# Designing a minibinder against RimI

Our target is RimI from Bacillaceae, the enzyme that acetylates ribosomal protein S18. The site lies along one of its helices, which displays both aromatic and charged side chains. It extends to the target's N terminus on one side and to a helix near its C terminus on the other.

Here is the target: MLDFRIEKITNLASIDLTLLMKESNENGFRFTERLVNDFINGKNTFNQRGEGFYGVFNEEGVIIAIGGINIDPFANDPQIGRIRRFYVLKEYRRKGIGRFLINKILFDARKTFKEVVLHTETEDADQFYTSLGFSKSTSYQNSTHHIKLKLFMQKLYNPE

And here is our 66-residue starting binder: MEEEIEKLYEELKKEYKPNLAKVVKNIFLDDYRETKGNKFPNSPEYMEELKEFAKMFLSHPRFRKQ

The two are predicted to dock like this:
């Protein structure tokens, strides 16, 4: 039985990302190095209203997946969020971990963002995000998919 | 409301793997505790929202009990 925890990470520098960085680099995904550098130098610490960075940890405490959400830097609208830096270790793929992580991000995002966008270029990623309710769209700059969060629940959550 | 979240967890355990139902319960308890100062978490609409998200979290074939 797969046992895991999802945690919001407030200090990325304290997390051992060695395995994620090694595997992602071997597969041509160099964004994890940029992620760490941007966090350390203060360019992106996922700390603006509604933002967050998340990790999934196995029963041994090893981080096996990551993903975050920023205010979309292209939309110039604090109610549009962008999923960034999503990666799941190959050994843990097709077990539902990525689905669970993205849904956790969307669950928290519903309190702040009216819409969440992302960019991806592979057919596998398209199928993954479509299965989660995202639609393909070029409506937002530098994005390929979006999902609208229910405005009714946002109004109830933040009443005037 | 925490009692209602615990009841939802007991129902989810009947259909889904217990460790995953527990993860969902803890996510919902944390959300409630962070927001209980607002009027929304004490409404029936909040519970309906949690039930919708429980489906989103757990609607994968590998998450069901055998």
């Amino acid at each position: 039985m797969l046992d895991f925890r999802i945690e919001k990470i407030t200090n990325l520098a304290s997390i051992d990302l060695t395995l994620l960085m090694k595997e992602s680099n071997e597969n041509g995904f160099r964004f994890t190095e940029r992620l760490v550098n941007d966090f350390i130098n203060g360019k992106n610490t996922f700390n603006q209203r509604g933002e967050g960075f998340y990790g999934v940890f196995n029963e041994e405490g090893v981080i096996i997946a990551i993903g975050g959400i920023n205010i979309d830097p292209f939309a110039n609208d604090p109610q549009i969020g962008r999923i960034r830096r999503f990666y799941v270790l190959k050994e843990y793929r097709r077990k539902g971990i990525g689905r669970f992580l993205i849904n956790k991000i969307l669950f928290d995002a519903r309190k702040t963002f009216k819409e969440v966008v992302l960019h991806t270029e592979t057919e596998d990623a398209d199928q993954f995000y479509t299965s989660l309710g995202f639609s393909k769209s070029t409506s937002y700059q530098n994005s390929t998919h979006h999902i609208k969060l229910k405005l009714f629940m946002q109004k109830l959550y933040n009443p005037e | 409301m925490e009692e209602e979240i615990e009841k939802l967890y007991e129902e989810l355990k009947k259909e889904y793997k217990p460790n995953l139902a527990k993860v969902v319960k803890n996510i919902f308890l944390d959300d409630y505790r962070e927001t209980k100062g607002n009027k929304f978490p004490n409404s029936p609409e909040y519970m309906e929202e949690l039930k919708e998200f429980a489906k989103m979290f757990l609607s994968h074939p590998r998450f069901r009990k055998q």

Every structure and binding effect we discuss is a prediction, drawn from computer models of the interface rather than from measurement. Each mutant is made from the best design so far and compared with it. Substitutions are always in the binder.

## Helices 2 and 3 against the target

We begin with D31→W/M56→H. In helix 2, D31 packs on the target's F107 and forms salt bridges with its R110 and K111, despite lying near the like-charged D108. In helix 3, M56 rests on the target's N103 and makes a backbone hydrogen bond to it. The pair is predicted to weaken binding greatly. No reliable bound arrangement emerges. Losing the salt bridges may matter, but we cannot yet separate the substitutions.

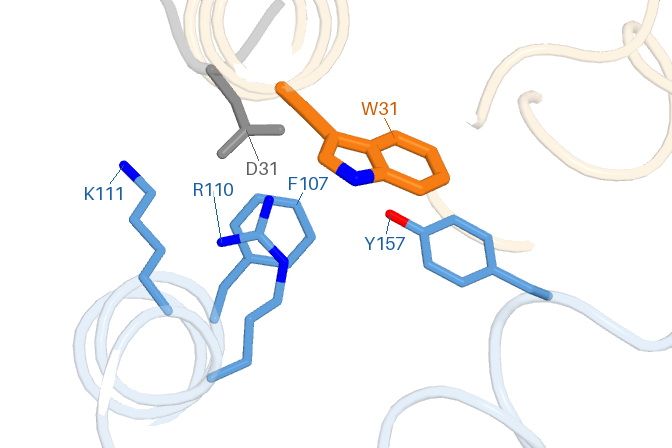
D31→W beside the target's F107, R110 and K111, with the old side chain gray, the new one orange and target residues blue, as in all the close-ups. In every panel, a dashed line is a polar contact in that particular model; the description keeps to bonds found in a majority of the models.

Now take T35→Y/L58→A. T35, in helix 2, lies against the target's Y157, while L58, in helix 3, only grazes its F100. The predicted effect is strongly negative, and the binder's placement becomes uncertain. Tyrosine might crowd the interface, or alanine might loosen the binder's own packing.

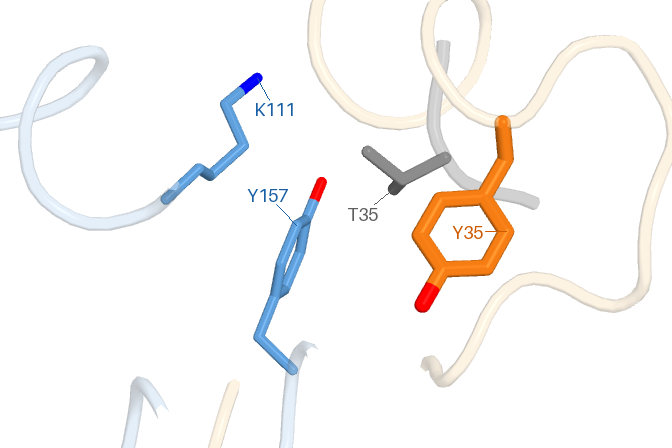
T35→Y, laid onto the earlier design's pose, near the target's K111 and Y157.

In D31→E/F53→R, we lengthen the acid that pairs with the target's R110 and K111, and replace a helix 3 ring that packs on its L106, F107 and R110. This is expected to be a much weaker binder. Again the model cannot place it with confidence. Arginine may be ill suited to a hydrophobic patch beside R110, though either substitution could be responsible.

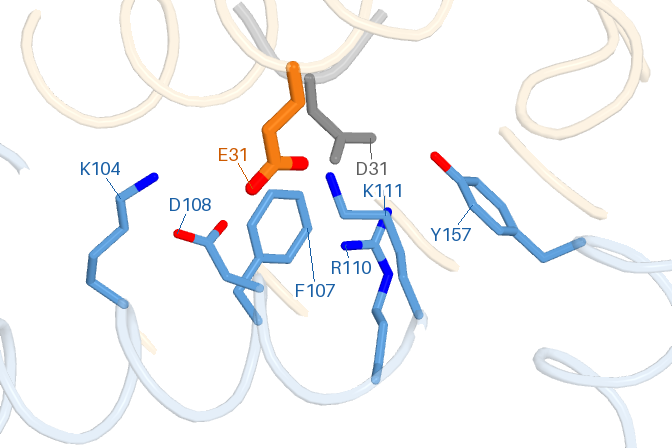
D31→E, laid onto the earlier design's pose, among the target's F107, D108, R110 and K111.

M56→I alters only the residue resting on the target's N103. It is predicted to strengthen binding, and the mutant becomes the best design so far. Isoleucine still packs on N103, although the backbone hydrogen bond drops out, and the binder's N19 now packs on the target's D3. A shorter, stiffer side chain may seat the helix better, but the contacts offer no clear explanation.

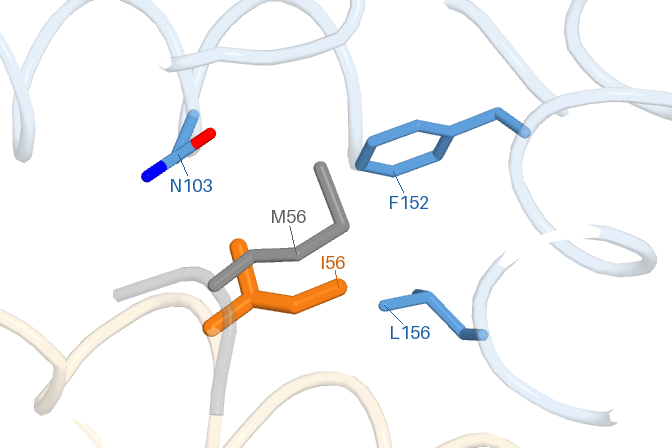
M56→I with the target's N103, F152 and L156.

E34→V removes a helix 2 acid that forms a salt bridge with the target's K111. The predicted effect is negative. Valine hardly reaches the lysine, and a contact gained between the binder's F40 and the target's M153 apparently cannot make up for the lost charge pair.

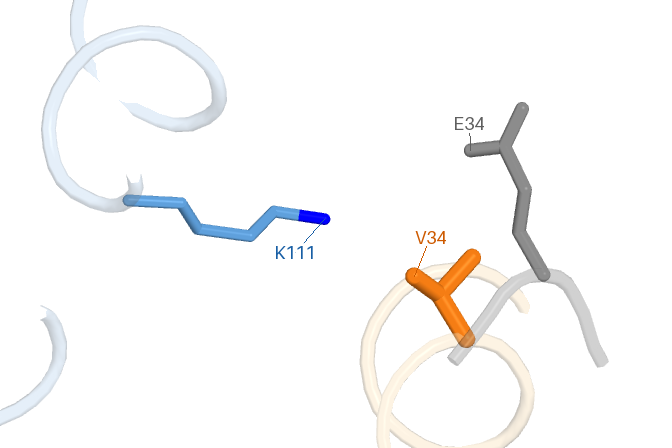
E34→V beside the target's K111.

Y46→F/L50→V trims two side chains in helix 3: Y46 brushes the target's R110, and L50 packs on its F107. We expect a far weaker binder. Neither new residue keeps a steady target contact, and the binder's E49 loses its packing on the target's M153. Valine may be too short to reach F107, although the missing hydroxyl could also count.

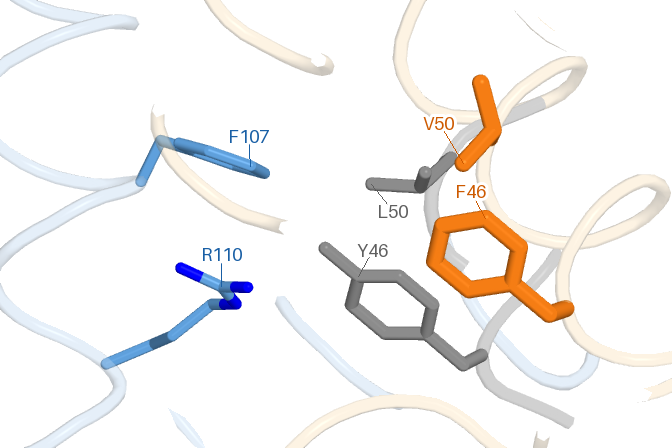
Y46→F/L50→V with the target's F107 and R110.

## The N-terminal edge and the aromatic patch

Consider L20→M/N42→H. L20, in helix 2, packs on the target's F4, whereas N42 sits in a loop with no lasting target contact. Predicted binding is essentially unchanged, so we keep neither substitution. Methionine reaches both F4 and F100, histidine finds no steady partner, and the binder's P41 meets the target's L156. Extra contacts need not bring a predicted gain.

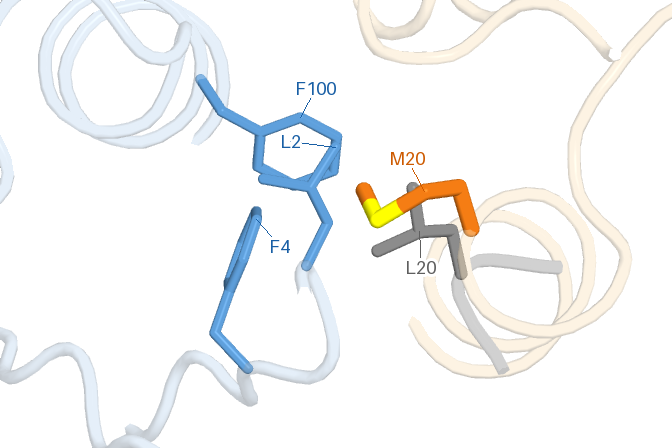
L20→M with the target's L2, F4 and F100.

F53→W enlarges a ring that, in the best design so far, packs on the target's F107, R110 and M153. The predicted effect is neutral, and F53 stays. Tryptophan covers L106, F107 and R110, and the binder's S59 gains a hydrogen bond to the target's R99. However, the binder's I27 and H60 lose their packing on F100 and K95, respectively, so gains and losses may cancel.

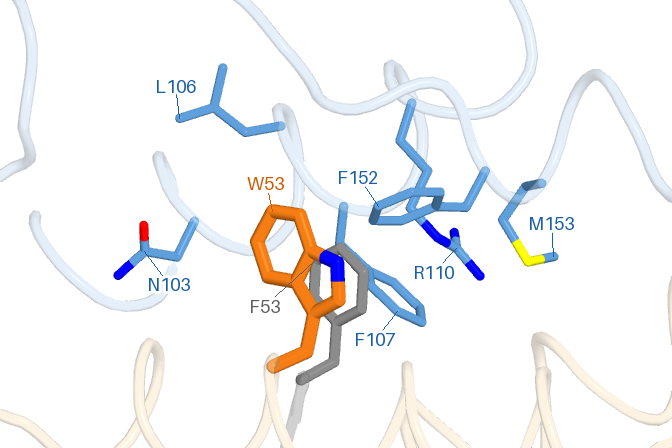
F53→W among the target's L106, F107, R110 and M153.

With N19→H/L20→I we return to the start of helix 2. N19 packs on the target's D3 and hydrogen-bonds to it and to the backbone of L2, while L20 lies on F4. Binding is predicted to stay about the same, and we do not adopt the pair. Histidine keeps the packing without the hydrogen bonds, and isoleucine still meets F4. This edge seems tolerant.

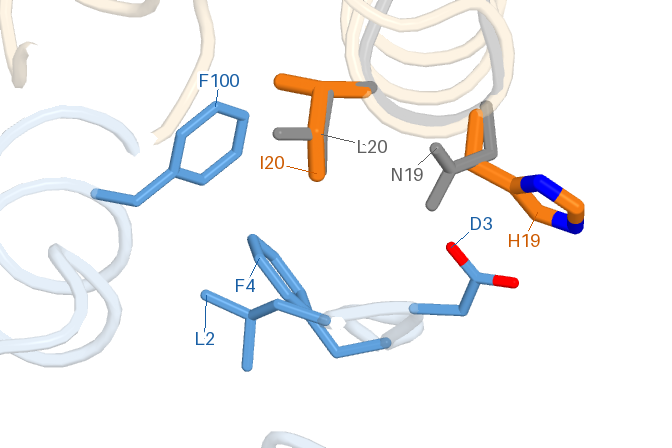
N19→H/L20→I beside the target's L2, D3 and F4.

What about D31→W alone, replacing the acid that sits on the target's F107 and pairs with R110 and K111? It is predicted to weaken binding severely, leaving no trustworthy model of the complex. This substitution is therefore damaging even without M56→H, probably because it removes the charge and adds considerable bulk.

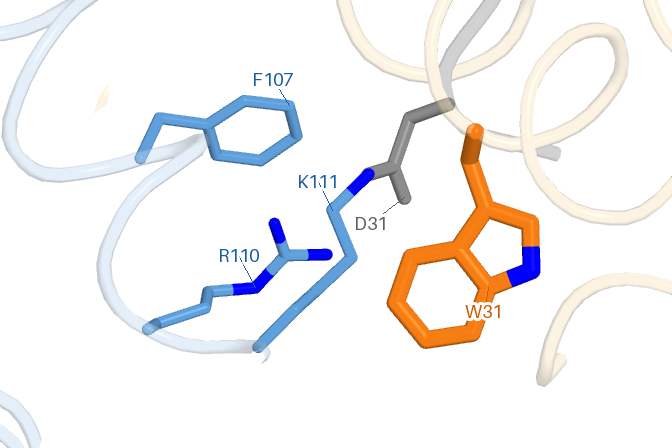
D31→W, laid onto the earlier design's pose, with the target's F107, R110 and K111.

F28→L/F63→M replaces two rings: F28, in helix 2, packs on the target's F107, and F63, in the final loop, on its G96 and F100. The mutant is expected to be a weaker binder. Both new side chains keep the same partners, so the contacts do not explain the loss, though a flat ring may fill one of these spaces better.

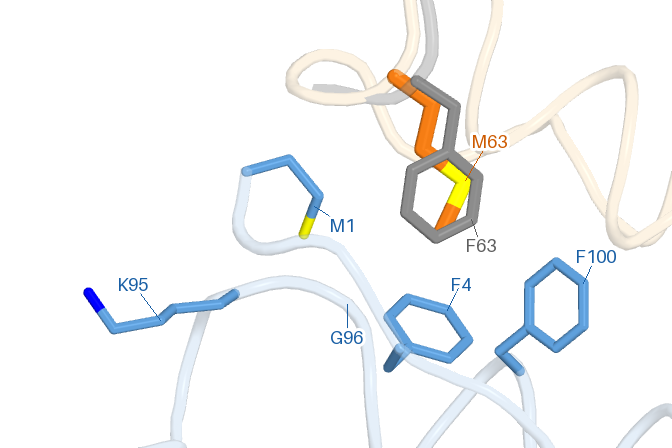
F63→M near the target's G96 and F100.

F53→W/F57→L changes neighbours one turn apart on helix 3. F53 touches the target's F107, R110 and M153, and F57 touches its F100, N103, K104 and F107. The predicted effect is positive, and this becomes the best design so far. Tryptophan covers L106, F107 and R110, while leucine keeps all of F57's partners except F107. The binder's I56 gains a backbone hydrogen bond to N103, its S59 hydrogen-bonds to the target's R99, and its H60 packs on that arginine. Since F53→W alone was neutral, leucine seems to contribute, perhaps by making room for the larger ring.

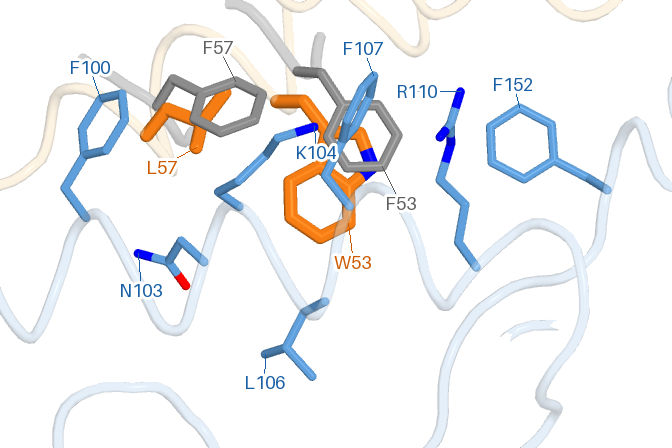
F53→W/F57→L against the target's F100, N103, K104, L106, F107 and R110.

## Around the target's F107

D31→A/Y46→R removes the acid that pairs with the target's R110 and K111, and replaces a tyrosine that now packs on its M153. The pair is predicted to weaken binding sharply, and no dependable pose is found. Losing a negative charge while adding a positive one plausibly suits this basic patch poorly, but we cannot divide the blame.

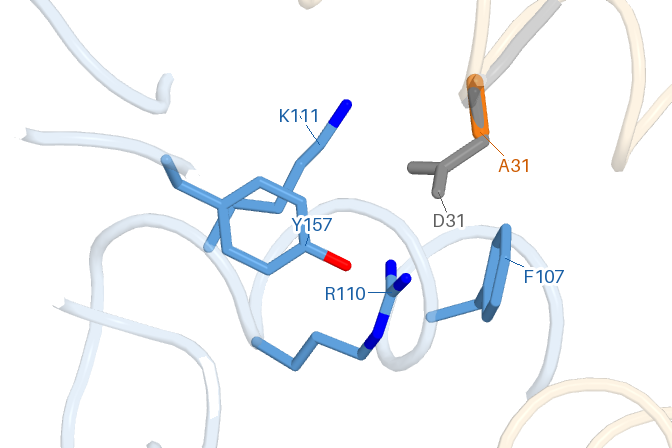
D31→A, laid onto the earlier design's pose, with the target's F107, R110 and K111.

D31→E, this time alone, lengthens that same partner of the target's F107, R110 and K111. We see little predicted change and keep aspartate. Glutamate preserves both salt bridges and also packs on K111, while the binder's E34 loses its own bridge to that lysine. Either acid seems acceptable, which points toward F53→R as the trouble in the earlier pair, although the background has since changed.

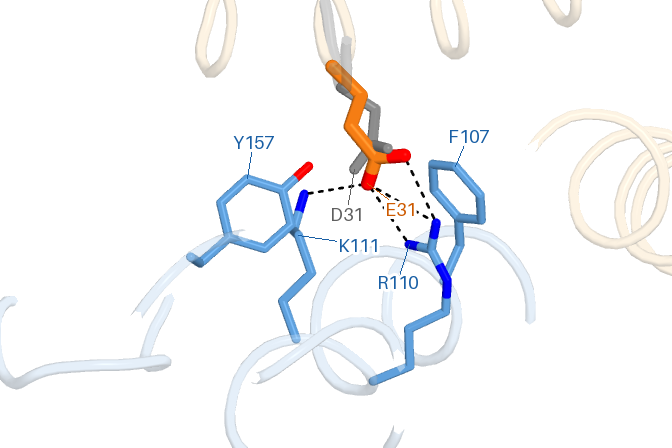
D31→E beside the target's F107, R110 and K111.

W53→D puts a small acid in place of the ring covering the target's L106, F107 and R110. The predicted effect is heavily negative, with the binder's position left unresolved. Although R110 offers a potential charge partner, this spot appears to need a broad hydrophobic surface, which phenylalanine and tryptophan both supply.

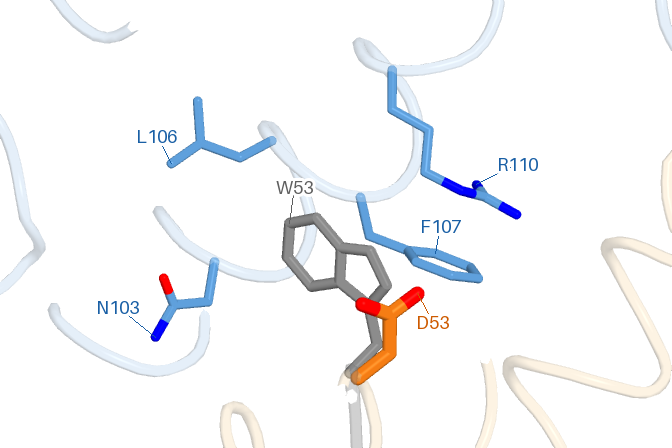
W53→D, laid onto the earlier design's pose, near the target's L106, F107 and R110.

L57→Y restores a ring where leucine packs on the target's F100, N103 and K104. The result is expected to be a much weaker binder. Tyrosine keeps those partners and even hydrogen-bonds to the backbone of N103. Elsewhere, though, the binder loses packing from N19 to D3 and from I27 to F100, along with I56's hydrogen bond to N103. Phenylalanine was accommodated beside F53, so the hydroxyl, or crowding beside W53, may be shifting the binder.

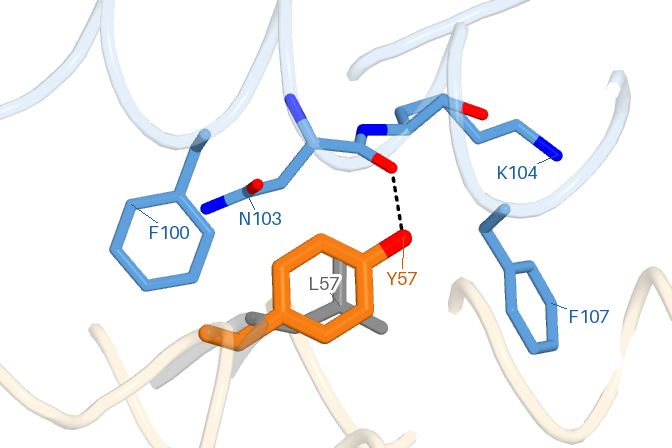
L57→Y among the target's F100, N103, K104 and F107.

## The flanks and the binder's loops

In N19→R/F28→L, the asparagine gives up hydrogen bonds to the target's L2 backbone and D3, and the phenylalanine is one that packs on F107. Predicted binding holds level, so the best design so far stands. Arginine forms salt bridges with the target's D3 and E59, perhaps too exposed to add much, and leucine still meets F107. That hints, without proving it, that F63→M caused the earlier loss.

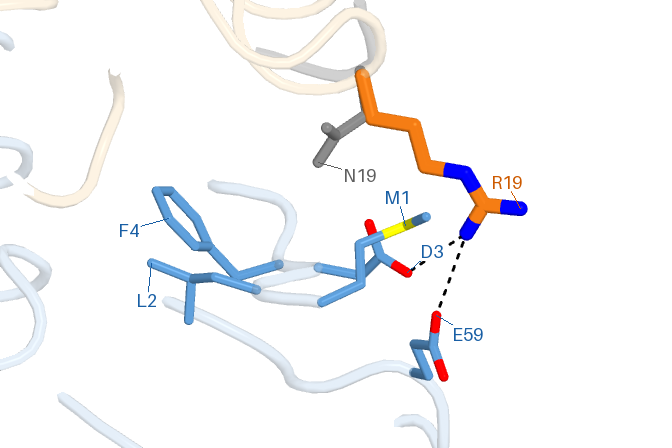
N19→R with the target's D3 and E59.

D31→L swaps the acid on the target's F107, paired with R110 and K111, for a hydrophobic side chain of similar size. It is predicted to weaken binding dramatically. Leucine packs on the target's F107, M153 and Y157, and the binder's E34 and Y46 gain contacts with Y157 and F152, respectively. But both salt bridges from position 31 vanish, and the binder's E49 stops packing on R110. Charge, more than size, seems to be what this position needs.

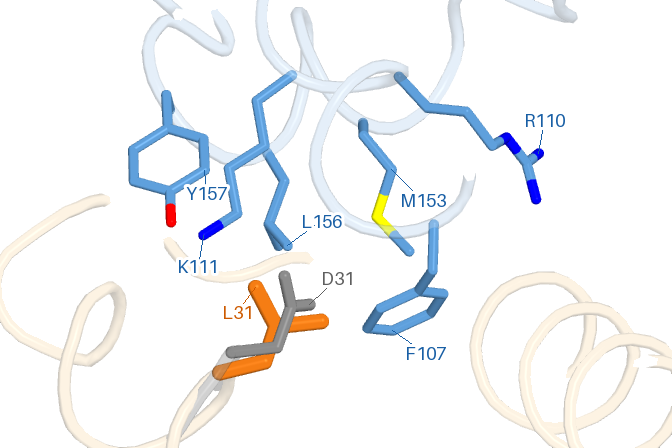
D31→L with the target's F107, R110, K111, M153 and Y157.

F40→Y/R62→S changes two loop residues. F40 packs on the target's L156 and Y157, and R62 lies against its K95, positive charge beside positive charge. The mutant is expected to be a stronger binder, and we keep both substitutions. Serine hydrogen-bonds to the backbone of K95, while tyrosine packs only on L156 and the binder's T35 loses contact with Y157. Relief of charge repulsion is an appealing explanation, but neither substitution is tested alone.

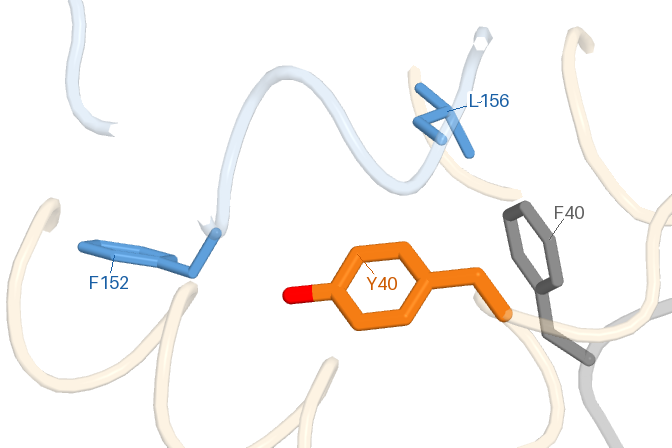
F40→Y near the target's F152 and L156, with the old binder laid onto the new pose.

## The whole interface

The best design overall carries F40→Y/F53→W/M56→I/F57→L/R62→S. It has a confidently modelled interface and is predicted to bind far more strongly than the starting binder.

Here is its sequence: MEEEIEKLYEELKKEYKPNLAKVVKNIFLDDYRETKGNKYPNSPEYMEELKEWAKILLSHPSFRKQ

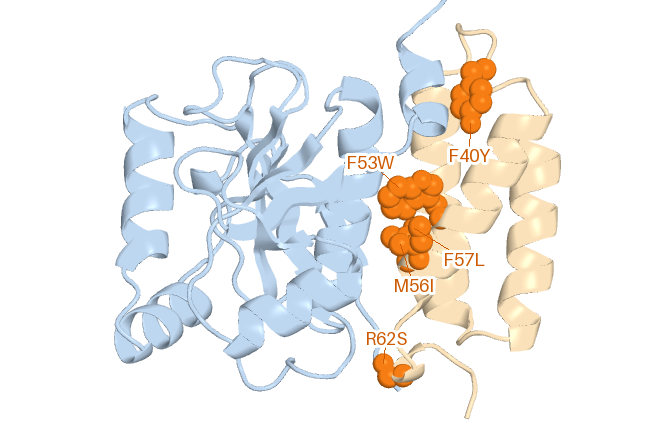
The final complex, with the target pale blue, the binder pale orange and the side chains that differ from the start as orange spheres.

So what does RimI want? The predictions favor hydrophobic cover over its F100, L106 and F107, supplied by the binder's V23, V24, I27, F28, L50, W53, L57 and F63. They favor an aromatic ring at binder position 53, with tryptophan paying off when paired with leucine at 57, and isoleucine over methionine at 56.

Facing the target's R110 and K111, they favor acids: aspartate or glutamate at binder position 31 and glutamate at 34, with E49 adding a further salt bridge. Serine at 62 and tyrosine at 40 are favored as a pair, while positions 19 and 20 appear to allow some variety.

The predictions argue against hydrophobic replacements for the acids at 31 and 34, a charge at 53, and tyrosine at 57 beside W53. Shrinking L50 or replacing F63 also looks risky, although that evidence comes only from paired substitutions.